Shaping a nanobody against Cas2

A tryptophan flanked by two glycines marks the end of a helix in our target, the CRISPR-associated endoribonuclease Cas2 from Tepidiforma. Just beyond it, the chain enters a strand that begins with a glutamate and an arginine.

The target sequence was: MDERWYAIAYDIPDNRRREALATWLEGWGERVQRSVFEFQLRPSEFARMLAGIRARIDPAVDQVRVYHLGARGYRSIEVPAGPPARPRPRWFIV

The starting nanobody was: QVQLVESGGGLVQPGRSLRLSCAASGYTISFYRMAWYRQAPGKQRELVASIWEFAGPRYADSVKGRFTISRDNGKNTVYLQMNSLKPEDTAVYYCNVGRYQYWGQGTQVTVSS

Here is the predicted structure of the unmutated complex.
Amino acid sequence: MDERWYAIAYDIPDNRRREALATWLEGWGERVQRSVFEFQLRPSEFARMLAGIRARIDPAVDQVRVYHLGARGYRSIEVPAGPPARPRPRWFIV
Amino acid sequence: QVQLVESGGGLVQPGRSLRLSCAASGYTISFYRMAWYRQAPGKQRELVASIWEFAGPRYADSVKGRFTISRDNGKNTVYLQMNSLKPEDTAVYYCNVGRYQYWGQGTQVTVSS
Repeated sequence: MDERWYAIAYDIPDNRRREALATWLEGWGERVQRSVFEFQLRPSEFARMLAGIRARIDPAVDQVRVYHLGARGYRSIEVPAGPPARPRPRWFIV
Repeated sequence: QVQLVESGGGLVQPGRSLRLSCAASGYTISFYRMAWYRQAPGKQRELVASIWEFAGPRYADSVKGRFTISRDNGKNTVYLQMNSLKPEDTAVYYCNVGRYQYWGQGTQVTVSS
């Protein structure tokens, strides 16, 4: 009930900053494309995540966009293409 | 080398509980999104629950209030406590690591009278 839905897309030229941001975002949400994440967060969690974004980017050259989705918007996301439907990955035995 | 070992599935009556486990090796789960998915016969695989390092856990509407995802970082294991099971919870349940796109083999849960 107090959770909100977000999408974040970014374009960060520097490899080290891009990897650092992606790692940060993986602690909060799901990577749905190389540079796109989706989140379901309480406002307090979102504020902490956003602070960490600001700490990891160079605002002079990096681009990050935060989209506030509604619950309807989130549930209505269409995925016409993505990884093909497939059998579940087999578990490796070492 | 990454391995996911699922366990805890079975046949149970409606209203009962089961606890699924996903033991991970070859990496530390505290830094990655871990999730449970399920797939019923003739249906698409659906997200059931997710747990992250920083964000609180999240649940599909159909299981909210009945299922609890948790993790034990000391055992490198993620759990799904399933209470008040219903026939519609019948499915193969899969553990997933989002960063590596690794899946377990699945464990069958059947809820039947």

Residues are numbered sequentially along each chain, without an antibody numbering scheme. All structures and outcomes here were computed, with a model's judgement of the interface standing in for experiment. Each variant was made from the current lead and compared with it, beginning with the starting nanobody, which the model could not place reliably on Cas2.

The first substitution, R58F in the binder's CDR2, was predicted to bind worse. It exchanged a flexible, positive side chain for an aromatic ring. Neither version had a dependable pose, so no contact could explain the difference, and the arginine stayed.

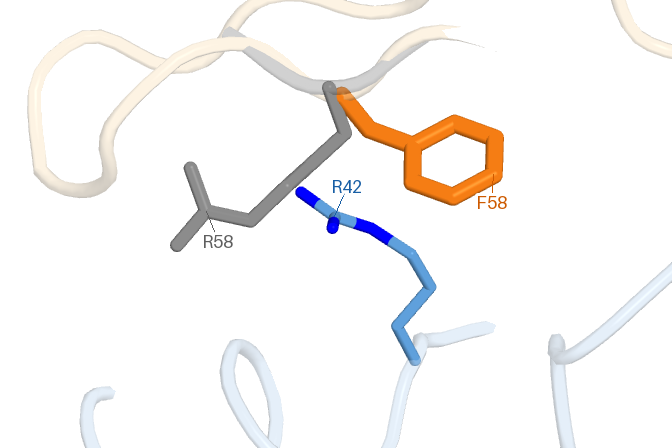
R58F near target R42, with the old binder laid onto the new pose, the old side chain in gray, the new one in orange and target residues in blue. Only one of the repeated predictions is pictured each time, with dashes for its possible hydrogen bonds; the discussion ignores those that don't recur across predictions.

R33L, in CDR1, was also predicted to bind worse. Leucine removed a charge and the ability to form side-chain hydrogen bonds, but with both complexes uncertain, I cannot say which mattered. It was dropped.

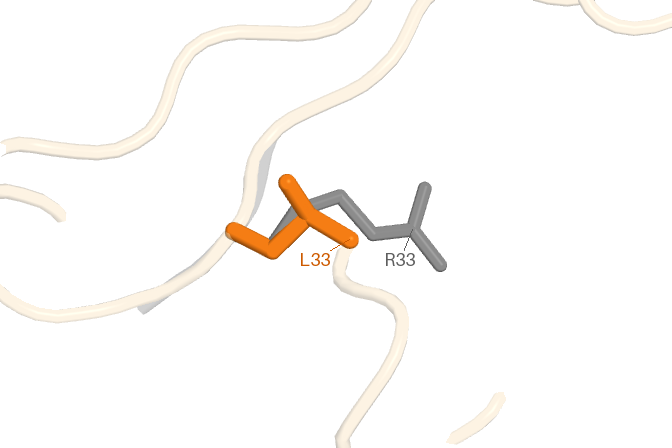
R33L, with the old binder laid onto the new pose and no target residue close enough to draw.

For A55G in CDR2, the prediction was again worse binding. Glycine takes away a methyl group and loosens the backbone. There was still no trustworthy placement to interpret, and alanine remained.

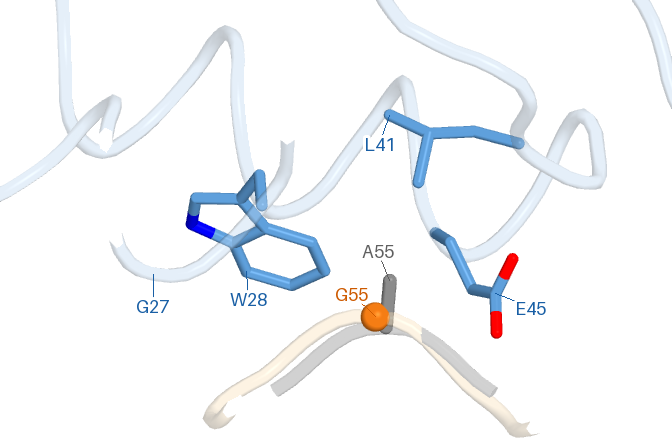
A55G beside target G27, W28, L41 and E45.

Next door, F54T gave a variant predicted to bind worse. A large aromatic surface became a small polar branch, though the unsettled poses could not show what that cost. The starting design was still the current lead.

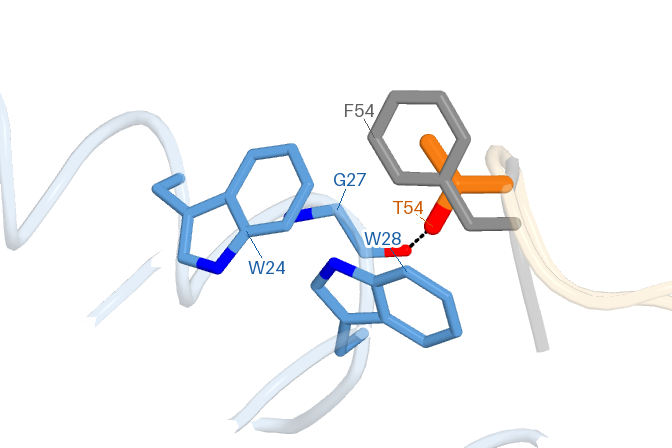
F54T beside target W24, G27 and W28.

Y32N, in CDR1, was predicted to bind better and became the current lead. The model could now place the nanobody, yet the asparagine itself held no consistent contact with Cas2. Removing a bulky ring may have let the loops settle, but the contacts do not establish that.

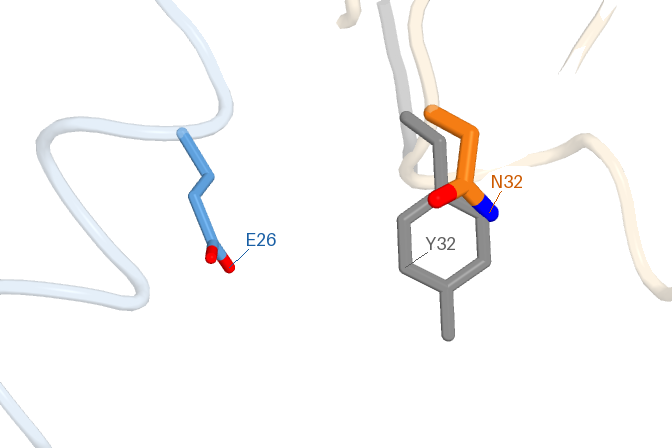
Y32N beside target E26.

With A55V, predicted binding was worse. In the current lead, the binder's A55 rested against target W28, and its backbone hydrogen-bonded to the backbone of target G27. With valine, the pose became unreliable. Since glycine had also fared worse, I suspect this position suits a side chain of just alanine's size, and alanine was kept.

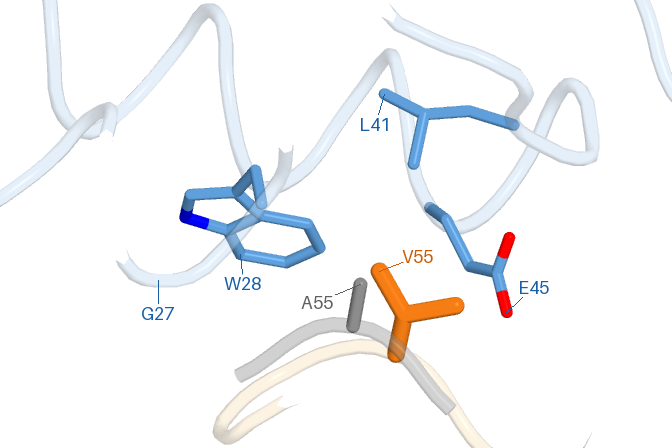
A55V beside target G27, W28, L41 and E45.

The CDR2 substitution W52F was predicted to bind better and was carried forward. Tryptophan had touched target W28 and G29, whereas phenylalanine lay along the whole stretch from G27 to E30. Glycines leave the backbone exposed, and the smaller ring plausibly fitted that surface more closely.

The nanobody also shifted. Its N32 gained a hydrogen bond to the backbone of target T23, and its S50 gained one to target E30. In exchange, binder G56 lost a backbone hydrogen bond to target E45, while binder R99 and Y100 came away from target E30 and P87, respectively. The benefit may therefore have belonged to the whole rearrangement.

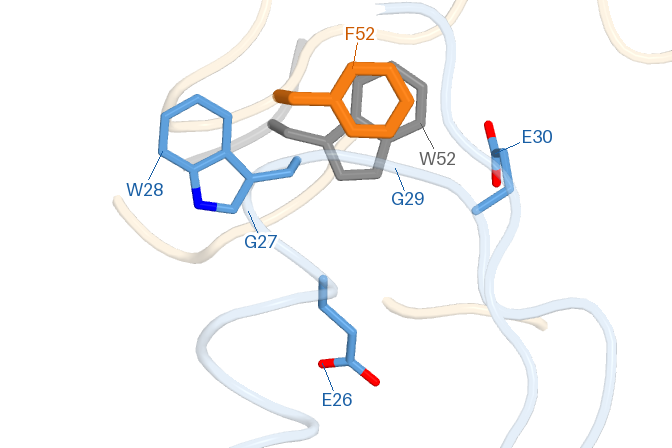
W52F beside target E26, G27, W28, G29 and E30.

E53K reversed a charge in CDR2, and this variant was predicted to bind better, making it the current lead. Both side chains only grazed target G27, although the pose moved. A positive charge might be more welcome near a surface bearing the target's E26 and E30, but no new salt bridge appeared to support that idea.

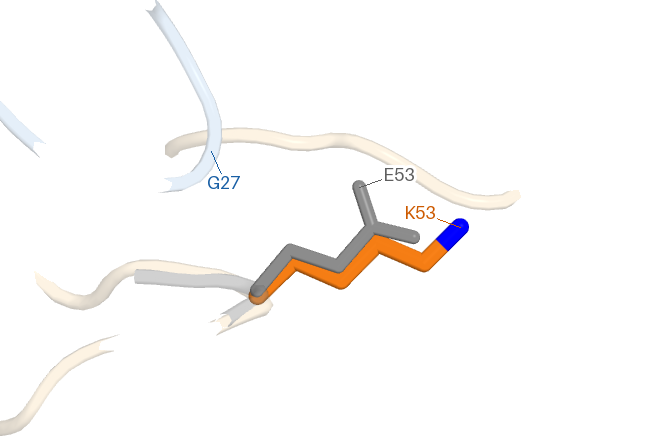
E53K beside target G27.

Next came F52H, predicted to bind worse. In an altered pose, histidine kept touching target W28, G29 and E30, and even hydrogen-bonded to E30 and the G29 backbone. It lost phenylalanine's contact with G27, however. Polar groups must give up water to form such bonds, and here they apparently did not repay the loss of a broader nonpolar face. Phenylalanine stayed.

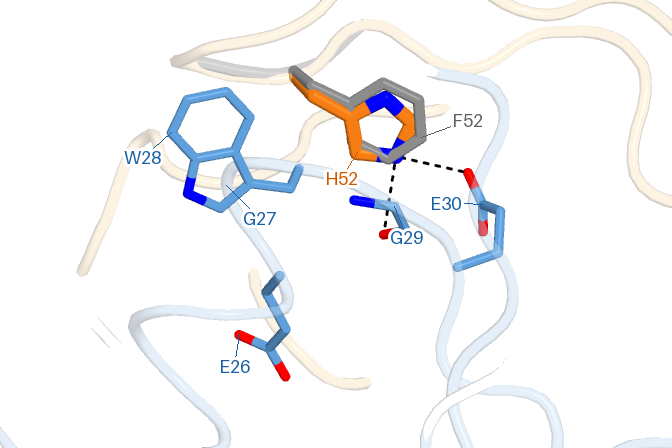
F52H beside target E26, G27, W28, G29 and E30.

At the same position, F52V was predicted to bind far worse and was discarded. Of the stretch that phenylalanine had covered, valine reached only target W28. As the binder moved, its S50 lost the hydrogen bond to target E30. Binder Y37 and K53 settled against target P87 and G27, respectively, and binder G56 regained its bond to target E45, but these gains seemingly could not replace the ring.

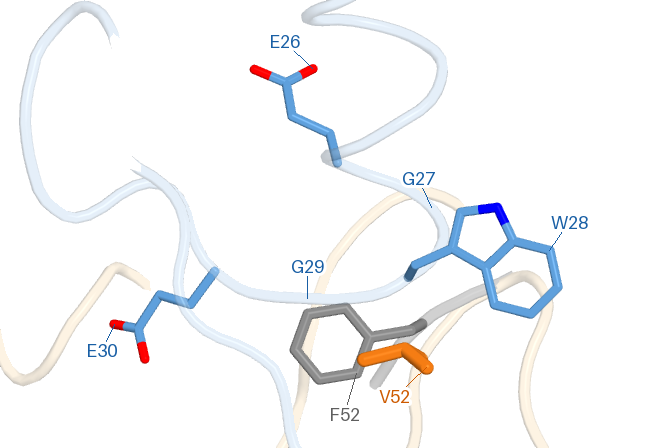
F52V beside target E26, G27, W28, G29 and E30.

One variant combined R58K in CDR2 with R99T in CDR3. It was predicted to bind better, and both substitutions entered the current lead. Lysine did what arginine had done, forming a salt bridge with target E3, lying against target Q40 and hydrogen-bonding to the Q40 backbone.

Binder position 99 changed more. Its arginine had formed a salt bridge with target E26, but had also pressed a positive charge close to target R31. In the shifted pose, threonine gave up E26 and still touched R31. Relief of that repulsion is a reasonable explanation, though neither substitution was tested alone.

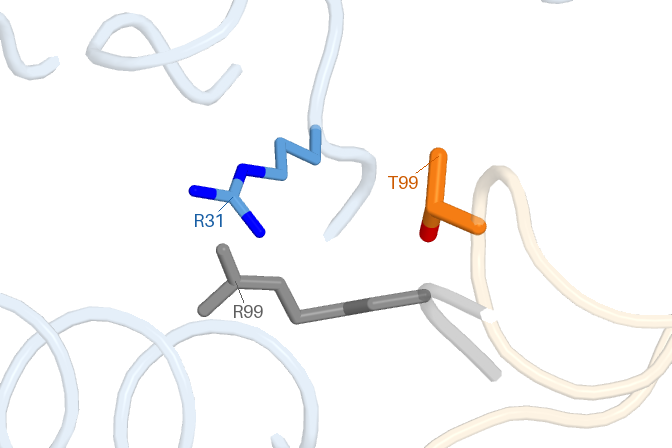
R99T beside target R31, with the old binder laid onto the new pose.

F54Y left predicted binding about the same. Either ring lay against target W24, G27 and W28, with the same backbone-to-backbone hydrogen bond to G27. The pose adjusted and binder L47 met target P87, to no evident benefit. Given the earlier threonine result, the ring seemed to be the useful part and the added hydroxyl incidental. The current lead kept phenylalanine.

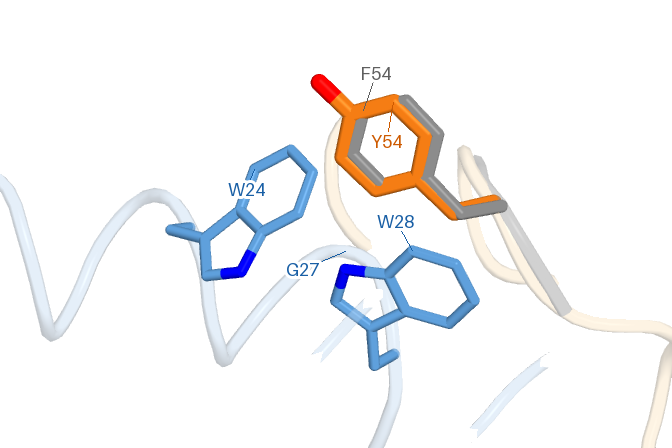
F54Y beside target W24, G27 and W28.

In CDR3, Y102M likewise made no appreciable difference to predicted binding. The pose moved, but neither tyrosine nor methionine engaged the target consistently, as would fit a position outside the working interface. It was not adopted.

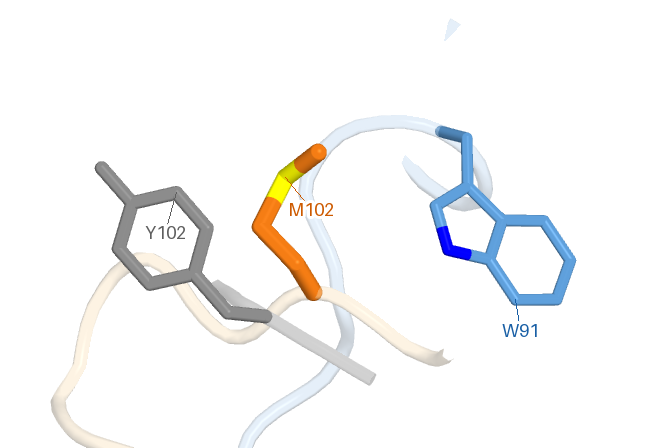
Y102M beside target W91.

Back in CDR2, F52L was predicted to bind worse. Where phenylalanine had spanned target G27 through E30, leucine touched only G29. With the accompanying shift, binder A55 lost contact with target W28, while binder T99 gained a hydrogen bond to target E26. Being hydrophobic was apparently not enough, and a flat ring of the right size seemed to matter. F52 remained.

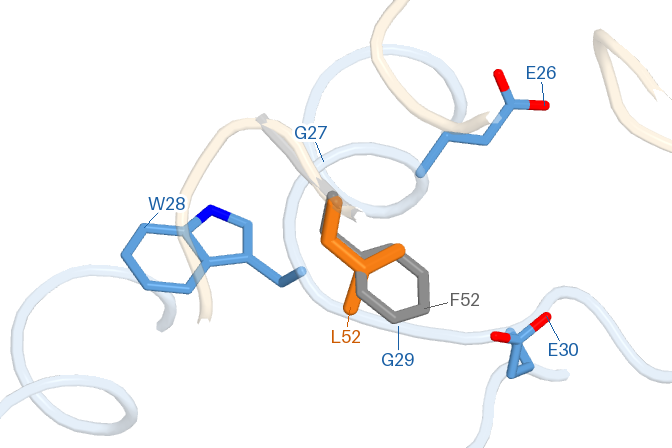
F52L beside target E26, G27, W28, G29 and E30.

Y59H in CDR2 and T99S in CDR3 together were predicted to bind better, and that variant became the current lead. Neither residue at binder position 59 had a persistent target contact. Serine preserved threonine's contact with target R31 and added a hydrogen bond to target E26, engaging the acid without bringing a charge near the arginine. The pose also shifted, restoring the backbone hydrogen bond between binder A55 and target G27. Serine offers the more visible explanation, but the paired substitutions cannot be credited separately.

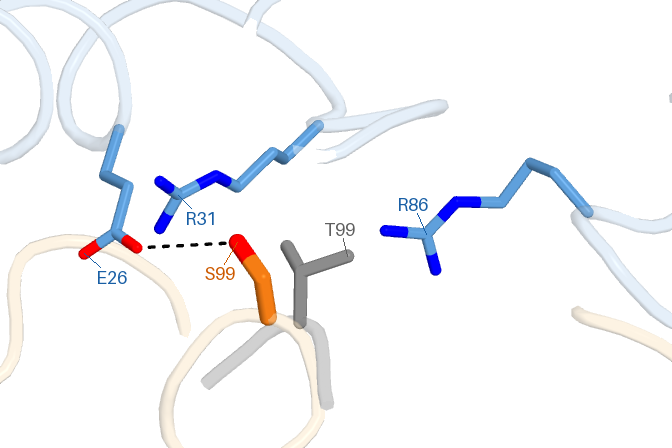
T99S beside target E26, R31 and R86.

R33H, in CDR1, was predicted to bind far worse. Arginine had formed a salt bridge with target E30, whereas the shorter, mostly neutral histidine merely touched it. The nanobody moved, and its N32 lost the hydrogen bond to the target's T23 backbone. Together with the earlier leucine result, this suggested a need for a long, positive side chain, and arginine was retained.

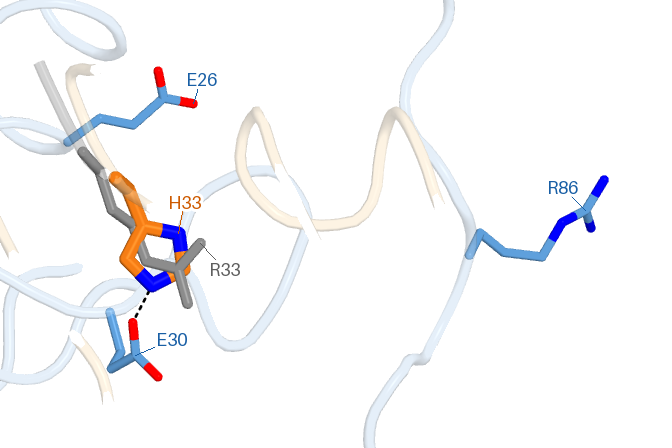
R33H beside target E26, E30 and R86.

Combining A55Y with S99K produced a variant predicted to bind far worse, and neither substitution was kept. In the current lead, binder A55 had met target G27 and W28, and binder S99 had bridged target E26 and R31. The variant could not be placed with confidence. Tyrosine may have crowded the alanine's niche, and lysine may have revived the repulsion with R31, so either or both could have been responsible.

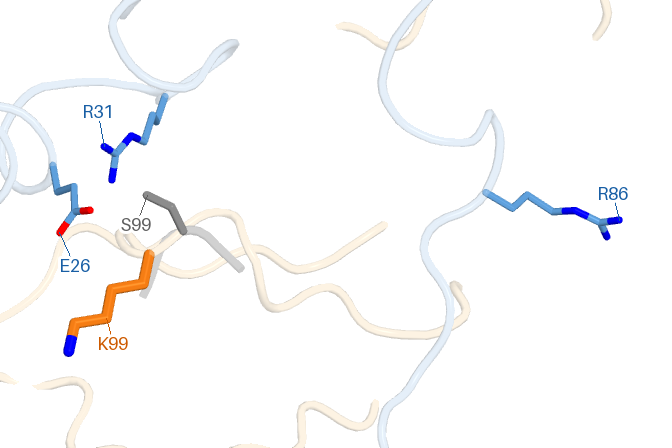
S99K beside target E26, R31 and R86.

On its own, A55D was predicted to bind far worse and was set aside. Alanine's backbone bond to target G27 and its contact with W28 gave way to another unreliable pose. Aspartate added both bulk and a charge that is costly to bury against tryptophan, consistent with a snug, nonpolar spot.

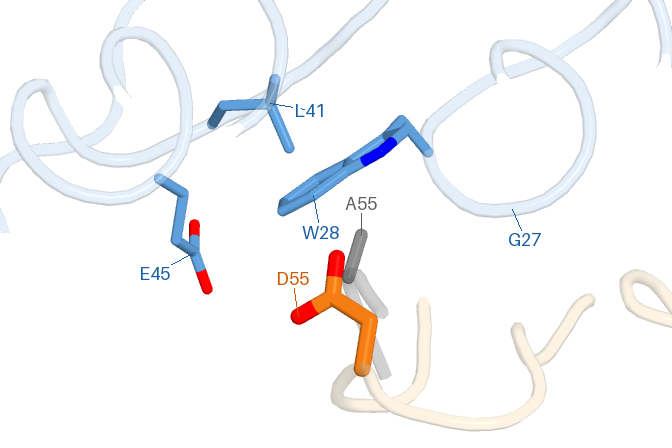
A55D beside target G27, W28, L41 and E45, with the variant laid onto the earlier design's pose.

The best design overall was therefore the variant that introduced Y59H and T99S. Relative to the start, it carried Y32N, W52F, E53K, R58K, Y59H and R99S. It was predicted to bind far better than the starting nanobody, with a confidently modelled interface.

Its sequence was: QVQLVESGGGLVQPGRSLRLSCAASGYTISFNRMAWYRQAPGKQRELVASIFKFAGPKHADSVKGRFTISRDNGKNTVYLQMNSLKPEDTAVYYCNVGSYQYWGQGTQVTVSS

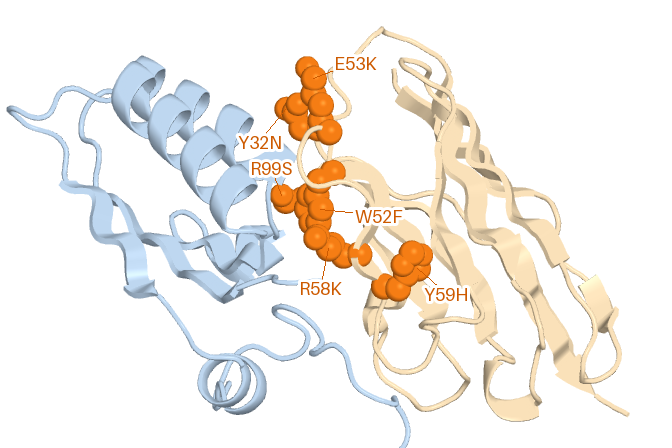
The whole final complex, with the target in pale blue, the binder in pale orange and side chains that differ from the start as orange spheres.

So what did this target want? The predictions favored close coverage of the helix end around its G27, W28 and G29. On the binder, that meant phenylalanine at 52, phenylalanine or tyrosine at 54, and alanine at 55, with the backbones of 54 and 55 hydrogen-bonding to target G27.

Around that core, the predictions favored matched polar partners. Binder R33 and S50 held target E30, while binder N32 reached the target's T23 backbone. Binder K58 paired with target E3 and the Q40 backbone, and framework D61 with target R75. A small, neutral hydroxyl at binder position 99 suited the neighboring target charges E26 and R31, with binder Y100 bonding to the R31 backbone. Lysine at binder position 53 was also preferred to glutamate, for less clear reasons.

The predictions argued against a larger, polar or aliphatic replacement for the binder's F52, losing the ring at 54, removing the positive charge at 33 or 58, and making 55 either larger or smaller. More tentatively, they disfavored a positive side chain at 99, where reaching the target's E26 also meant approaching its R31.